A glutamate stood out in this site, on a helix where the starting nanobody both packed against it and hydrogen-bonded to its side chain and backbone. It belonged to the target, an ArsR family transcriptional regulator from Aurantimonadaceae.

Target sequence: MSDDDIFRALGDPTRRAIFEKLATGALNASALREGMAISQPAMSQHLAVLRNASLVRERRQGRYVNYEVDPDGLARIAGWLSRYRTYWPARIDALRDLLKDMDQ

Starting nanobody (VHH): QVQLQESGGGLVQAGGSLTLSCAVSGLTFDVISIGWFRQAPGKEREFVAAILLIFGTLYYTDSVKGRFTISRDNAKNTVFLQMNSLKPEDTAVYYCAALRLSRSIHVLDPSLYNYWGQGTQVTVSS

Co-folded model of the target and the binder:
């Protein structure tokens, strides 16, 4: 999976809104659609794109499927930003140690 | 290590305004949210407002919507809470906190926040 897939997935405003909702807790697809003018098939397609980019993941709870933020996608975004952004003050040793800890 | 320091608390009359500041040092790329929480005497710490840093998305608890504004000064690594139309019920110790990337992400949940400031007292008199 490339970093390009993650940024392409988040280029869509609807997928960003889905992610923003899930950052406040896990929801099933019906709950996610509340307040959005999209069909169930469209939501399913958006969730598939987000899941394939490791930005959301499924959690099964009995017969129900909930979605939540997948920290793997966030870790890849954080890693990308660390390569291309100036940090609050430059702390090369601390940055190196923190990158080692991202795999926890 | 991430450190947070709040300032700007004090005594203010009902209907007044106050701006809290949170100076953030040692910020690491895996901090995903900065938030404000408050604790009134005899009550549990509760969510007030937060920023999801990657998108700049703002979250507020219902009782402060329209009155409080959270913002960030990117150049100074400072997060602000502008509090308008203050009520006696807003009296509390206000805490700035940072959420580090972890196995569970919930920007409204104080139990998931890893780094906390010392708190600043806000007292709203009638």
């Amino acid at each position: 999976m490339s970093d390009d897939d993650i940024f392409r997935a988040l280029g869509d405003p609807t997928r960003r809104a889905i992610f923003e909702k899930l950052a406040t807790g896990a929801l099933n697809a019906s709950a996610l659609r509340e307040g959005m003018a999209i069909s169930q098939p469209a939501m399913s397609q958006h969730l598939a794109v987000l899941r394939n980019a490791s930005l959301v993941r499924e959690r099964r709870q009995g017969r129900y499927v909930n979605y939540e933020v997948d920290p793997d996608g966030l870790a890849r975004i954080a890693g990308w930003l660390s390569r291309y952004r100036t940090y609050w003050p430059a702390r090369i040793d601390a940055l190196r140690d923190l990158l080692k800890d991202m795999d926890q | 290590q991430v450190q947070l320091q709040e300032s700007g608390g004090g005594l203010v009359q009902a209907g007044g305004s106050l701006t809290l500041s949170c100076a953030v040092s040692g910020l690491t790329f895996d901090v995903i949210s900065i938030g404000w929480f408050r604790q009134a005497p005899g009550k549990e710490r509760e969510f007030v407002a937060a920023i999801l840093l990657i998108f700049g998305t703002l979250y507020y608890t219902d009782s402060v919507k329209g009155r409080f504004t959270i913002s960030r000064d990117n150049a100074k690594n400072t997060v602000f809470l502008q509090m308008n139309s203050l009520k006696p019920e807003d009296t509390a110790v206000y805490y700035c906190a940072a959420l580090r990337l972890s196995r569970s992400i919930h920007v409204l949940d104080p139990s998931l926040y890893n780094y906390w400031g010392q708190g600043t007292q806000v007292t709203v008199s009638s």

All structures and changes in binding described here were computed, and none was checked by experiment. Numbering runs sequentially along each chain rather than following an antibody scheme.

The binder's CDR2 covered that glutamate, E20, along with target F19 and I77. CDR1 reached target L74, S82 and W88, while CDR3 lay against A23 to G25, R57 and the stretch from V69 to A75. Marginal contacts varied somewhat between models of the same design.

## Mutant 1: F29M

F29M replaced a CDR1 ring that rested on target S82 with a flexible chain. Judged against the starting design, the mutant's predicted hold was neither firmer nor looser. M29 lay against target L81, the pose shifted, and binder L27 left target W88. One nonpolar contact may have offset another, and the mutation was not kept.

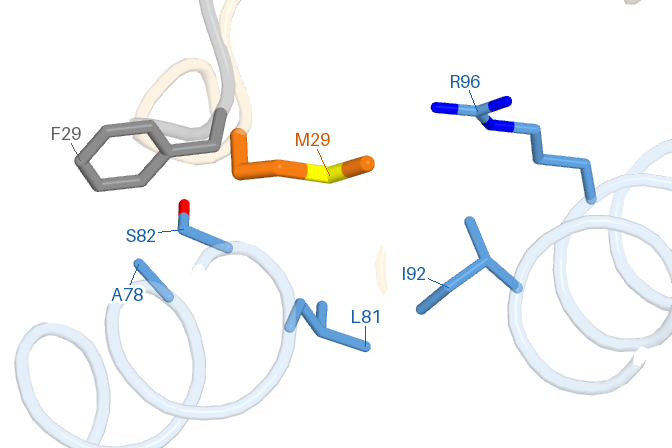
F29M near target L81 and S82, with the old binder laid onto the new pose, the old side chain gray, the new one orange and target residues blue. The close-ups each come from a single predicted structure, whose polar contacts are dashed; a bond that most other predictions lack is treated as absent in the text.

## Mutant 2: L101I and R103E

L101I and R103E both altered CDR3, where L101 had packed against target P71, L74 and A75, and the backbone of R103 had hydrogen-bonded to target R57. The pair was predicted to leave the nanobody binding more tightly, and this became the best design so far.

I101 touched P71 and L74, and E103 kept the backbone bond. Exchanging a positive charge for a negative one beside a target arginine plausibly helped, as might the more constrained isoleucine. Neither mutation was tried alone, so the credit could not be divided.

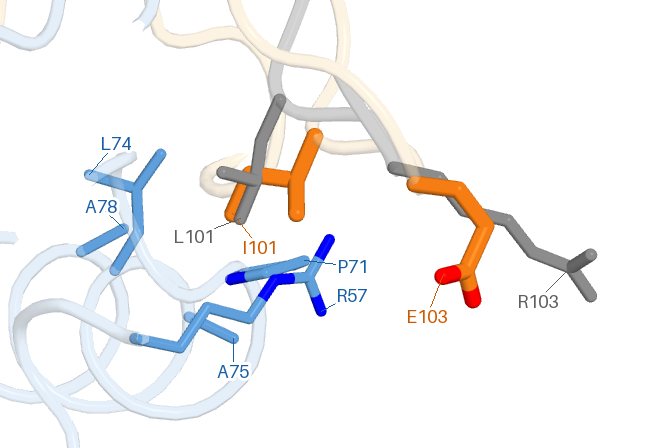
L101I and R103E with target R57, P71, L74 and A75.

## Mutant 3: I32K

I32K put a charge in CDR1 where isoleucine had leaned on target L74. The computed result was a large regression from the best design so far. The mutant could not be placed reliably on the target, so there were no new contacts to read. The cost of burying lysine against leucine was a likely cause, and I32 stayed.

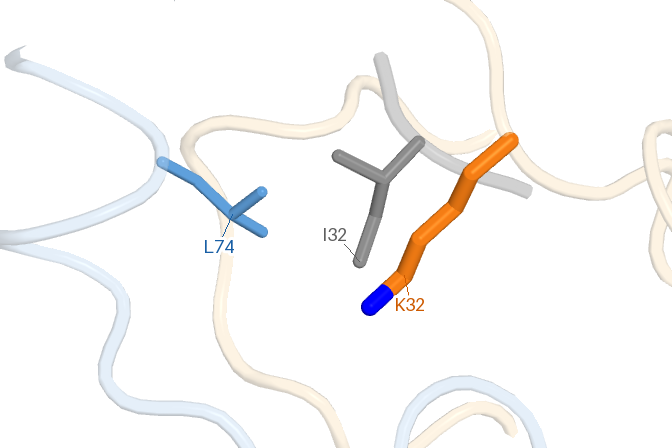
I32K beside target L74.

## Mutant 4: T28Y and L52P

T28Y changed a CDR1 residue with no consistent target contact, and L52P a CDR2 residue that grazed target A23. Following these mutations, predicted binding was far weaker, and both were dropped.

Y28 brushed target A90 and A94, while P52 had no stable partner. The pose moved and binder I54 reached target A78, but I32 left target L74, and both F55's packing and T57's hydrogen bond to target E20 disappeared. Proline may have distorted CDR2, although the tyrosine could also have contributed.

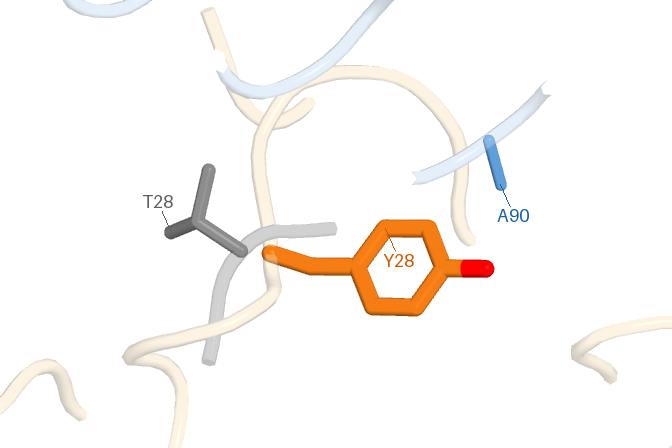
T28Y near target A90, with the old binder laid onto the new pose.

## Mutant 5: Y59S

Y59S shortened a CDR2 residue that had hydrogen-bonded to the backbone of target E20 and rested on T24. With serine in place, modelled binding fell sharply. S59 only skimmed T24, and a new contact between binder V107 and T24 did not compensate. Serine's hydroxyl apparently lacked the reach that the ring had provided, so Y59 was retained.

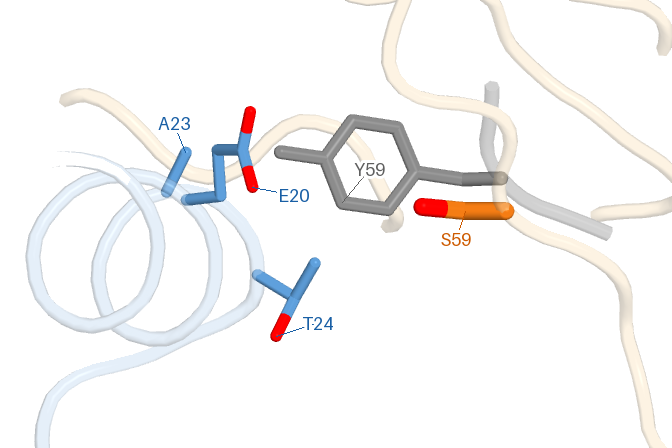
Y59S with target E20, A23 and T24.

## Mutant 6: L27V

L27V trimmed the CDR1 leucine that sat against target W88. It left the nanobody an equally good binder in the prediction and was not adopted. V27 made no lasting contact, and binder F29 lost target A78, which suggested that these contacts contributed little.

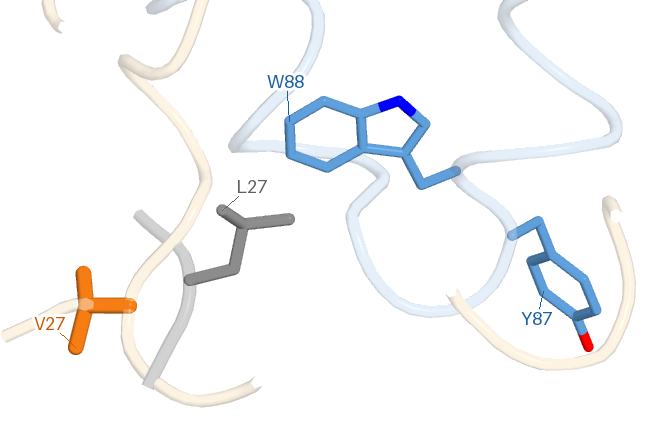
L27V near target Y87 and W88.

## Mutant 7: S102D

S102D added a negative charge at a CDR3 position in glancing contact with target P71. Compared with the best design so far, the computed grip was about the same. D102 likewise just brushed P71 and seemed to find no partner for its charge. Serine stayed.

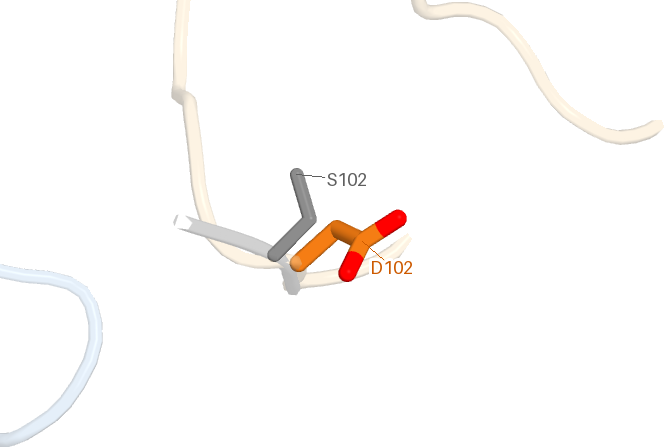
S102D, with no target residue close enough to be drawn.

## Mutant 8: T57N and I105W

T57N changed a CDR2 residue that packed against and hydrogen-bonded to target E20, while I105W enlarged a CDR3 residue seated on target V69 and L74. Together they were predicted to leave the nanobody binding much less tightly, and neither was kept.

No dependable pose emerged. Tryptophan may have been too bulky for that patch, or asparagine may have spoiled the fit to E20, but the two effects could not be separated.

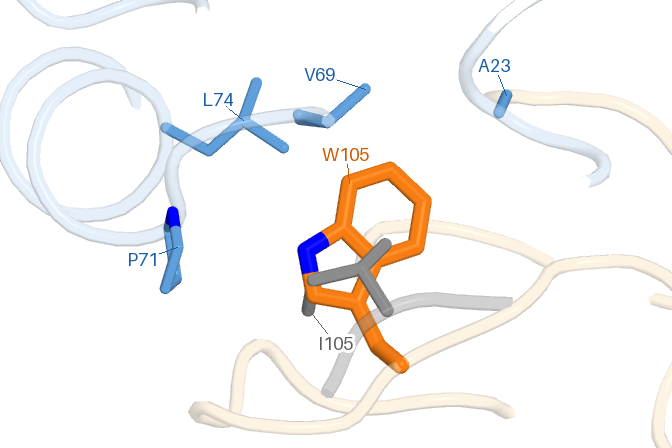
I105W with target A23, V69, P71 and L74.

## Mutant 9: I101M

I101M exchanged the branched CDR3 side chain on target P71 and L74 for a longer, unbranched one. The prediction was a step back from the best design so far. M101 touched L74 and A75 but missed P71, which both leucine and isoleucine had reached. A compact, branched shape probably suited this surface better, and I101 remained.

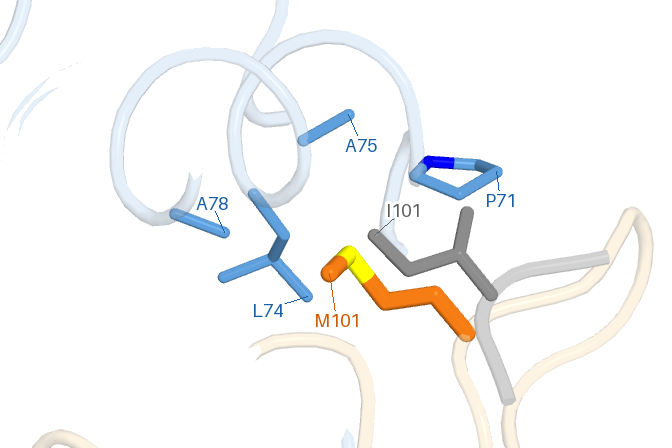
I101M against target P71, L74 and A75.

## Mutant 10: L52F and I54Q

In CDR2, L52F enlarged a residue lightly touching target A23, and I54Q made polar a residue packed against target I77. After these mutations, the nanobody was expected to bind far more weakly, and both were discarded. It had no trustworthy pose. Crowding by phenylalanine and an amide pressed against a nonpolar surface were both possible explanations.

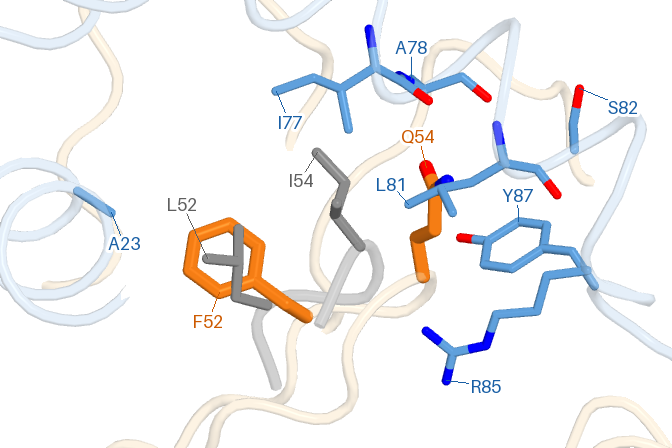
L52F and I54Q near target A23, I77 and L81, with the mutant laid onto the earlier design's pose.

## Mutant 11: L27I

L27I moved the branch point of the CDR1 side chain lying on target W88. With isoleucine there, predicted binding stayed level. I27 only grazed W88, which again implied that close packing at this spot was dispensable. The mutation was not carried forward.

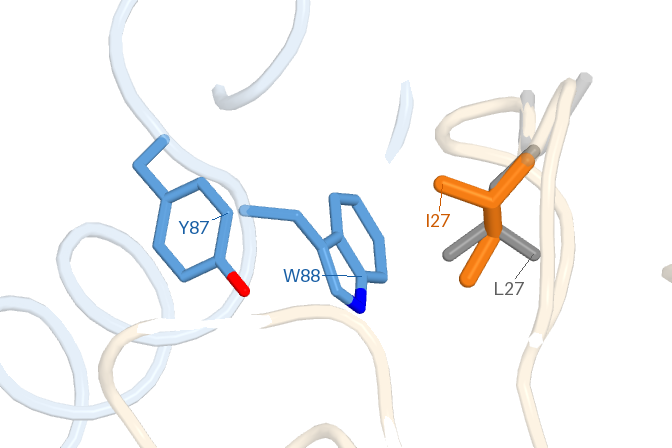
L27I beside target Y87 and W88.

## Mutant 12: H106N

H106N replaced a CDR3 histidine that hydrogen-bonded to the backbone of target T24 and lay against T24 and G25. It made the nanobody a stronger predicted binder and joined L101I and R103E in the best design so far.

N106 made the same contacts, so these did not explain the gain. The smaller amide may have formed the hydrogen bond with less strain where the target helix gave way to a loop.

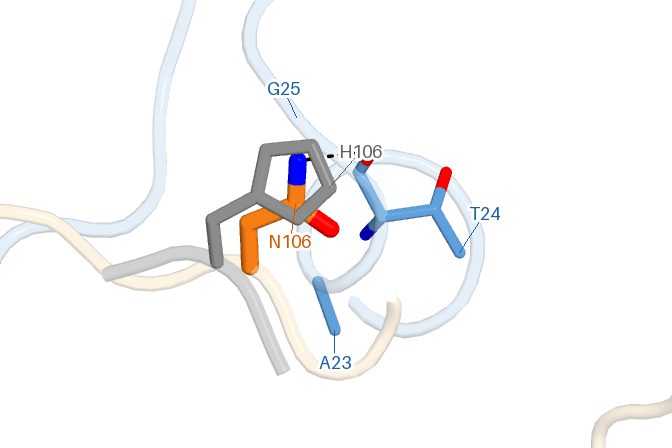
H106N with target A23, T24 and G25.

## Mutant 13: F55L

F55L removed a CDR2 ring that spanned target L10, R16, F19, E20 and L99. Against the best design so far, the modelled hold was no firmer and no looser. L55 kept only R16 and E20, while binder F29 gained target R85. The ring's wider reach seemed unnecessary, unless the new contact made up for it. F55 stayed.

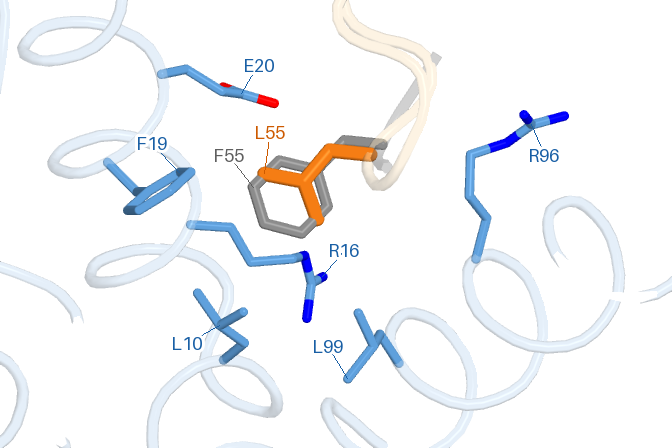
F55L among target L10, R16, F19, E20 and L99.

## Mutant 14: I54L

I54L reshaped the CDR2 side chain resting on target I77. By the computation, it left the nanobody binding about as tightly, and it was not taken up. L54 held I77 and also reached target L95, suggesting that either nonpolar isomer covered this patch adequately.

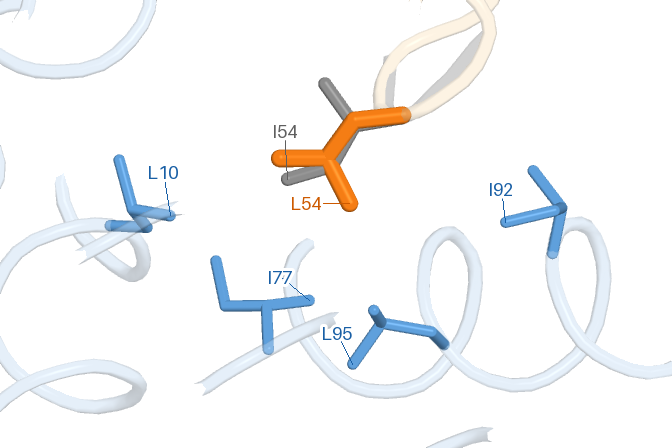
I54L with target I77, I92 and L95.

## Mutant 15: L27Y

L27Y introduced an aromatic ring where the CDR1 leucine met target W88. The predicted outcome was essentially no change from the best design so far. Y27 did not settle against the tryptophan, and binder F29 lost target L81. As with valine and isoleucine, the position appeared to matter little, and leucine remained.

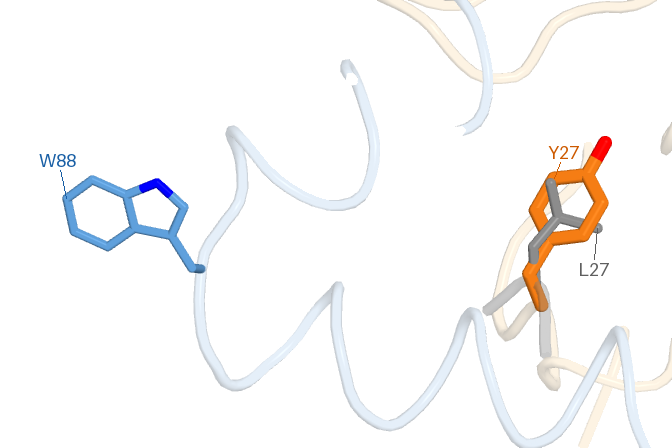
L27Y near target W88.

## Mutant 16: F55M

F55M substituted a flexible chain for the CDR2 ring on target L10, R16, F19, E20 and L99. Following the mutation, the nanobody was predicted to bind as strongly as before. M55 retained R16, F19 and E20, and binder I54 took over L52's contact with target F19. Covering R16 and E20, as leucine also did, may have been sufficient. The mutation was set aside.

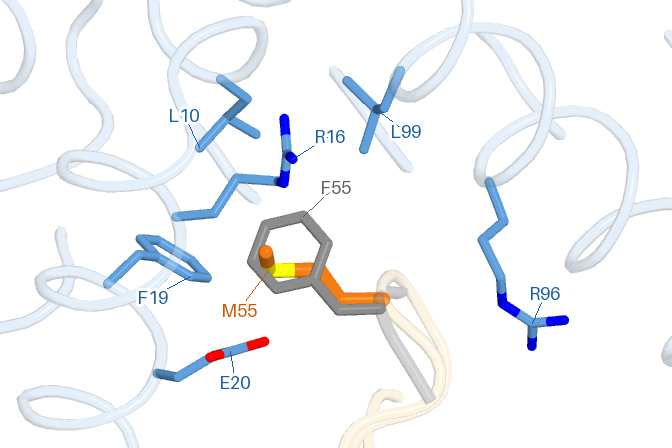
F55M among target L10, R16, F19, E20 and L99.

## Mutant 17: L53I

L53I altered a CDR2 residue in faint contact with target W88 and I92. With it in place, computed binding held steady, and it was not kept. I53 packed against both residues, and its backbone hydrogen-bonded to target R96. The contacts did not explain why this closer fit brought no gain.

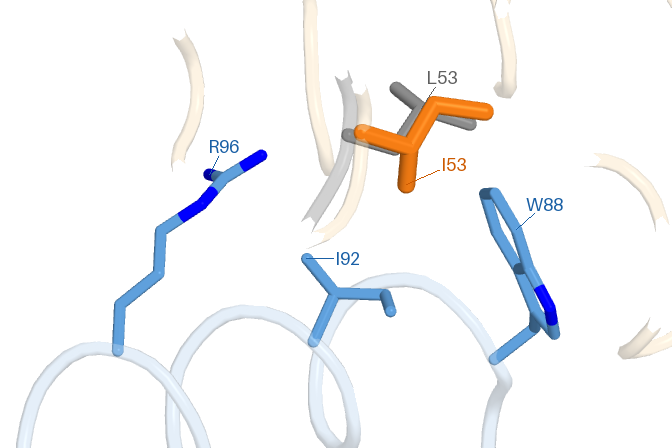
L53I with target W88, I92 and R96.

## Mutant 18: S104R

S104R placed a long, positive side chain at a CDR3 position with no regular target partner. It left an equally good binder, as modelled, and was not adopted. R104 found no partner either, probably remaining in solvent, and binder F29 lost target A78 at no apparent cost.

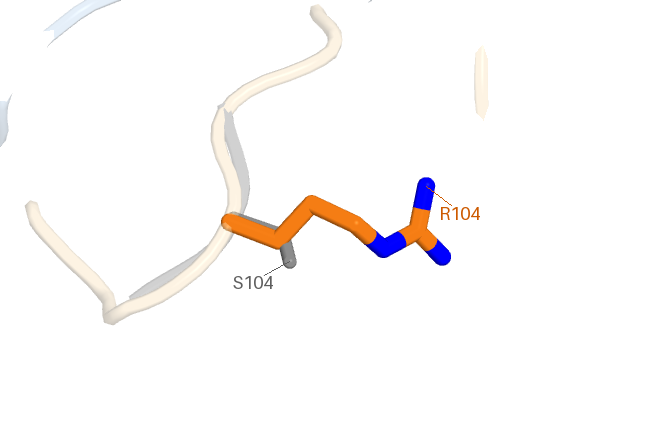
S104R, with no target residue near enough to be shown.

## The best design and what the target favored

The best design overall carried L101I, R103E and H106N. It was predicted to bind better than the starting nanobody, and its interface was modelled with confidence.

Final sequence: QVQLQESGGGLVQAGGSLTLSCAVSGLTFDVISIGWFRQAPGKEREFVAAILLIFGTLYYTDSVKGRFTISRDNAKNTVFLQMNSLKPEDTAVYYCAALRISESINVLDPSLYNYWGQGTQVTVSS

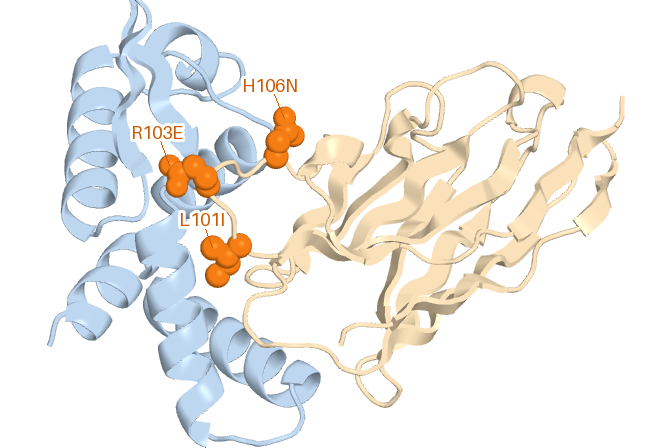
The final complex, with the target pale blue, the binder pale orange and the side chains changed by L101I, R103E and H106N as orange spheres.

In this model, binder E103 formed salt bridges with target R57 and R59, consistent with a benefit from reversing its charge. The framework also took part, though it was never mutated: binder R72 and N74 engaged target D93, with R72 close to the like charge of target R96, and binder A75 and N77 hydrogen-bonded to target Y87.

In CDR3, the predictions favored a branched nonpolar residue at 101 on target P71 and L74, together with glutamate at 103 beside the target's arginines, and asparagine over histidine at 106 against the T24 backbone. Elsewhere, the clearest preferences were tyrosine at binder position 59, bridging target E20 and T24, and a nonpolar residue at 32 on target L74. Paired mutations gave less direct support for keeping binder L52, T57 on target E20, I105 on target V69 and L74, and isoleucine or leucine at 54 on target I77.

Binder positions 27, 102 and 104 tolerated everything tried, and 29, 53 and 55 accepted other nonpolar residues, all without predicted gain. The predictions argued against lysine at 32, a short side chain at 59 and methionine at 101, and against the pairs T28Y with L52P, T57N with I105W, and L52F with I54Q. Overall, they favored preserving the nonpolar cover of target L74 and the hydrogen bonds around E20 and T24, while adjusting shape and charge in CDR3.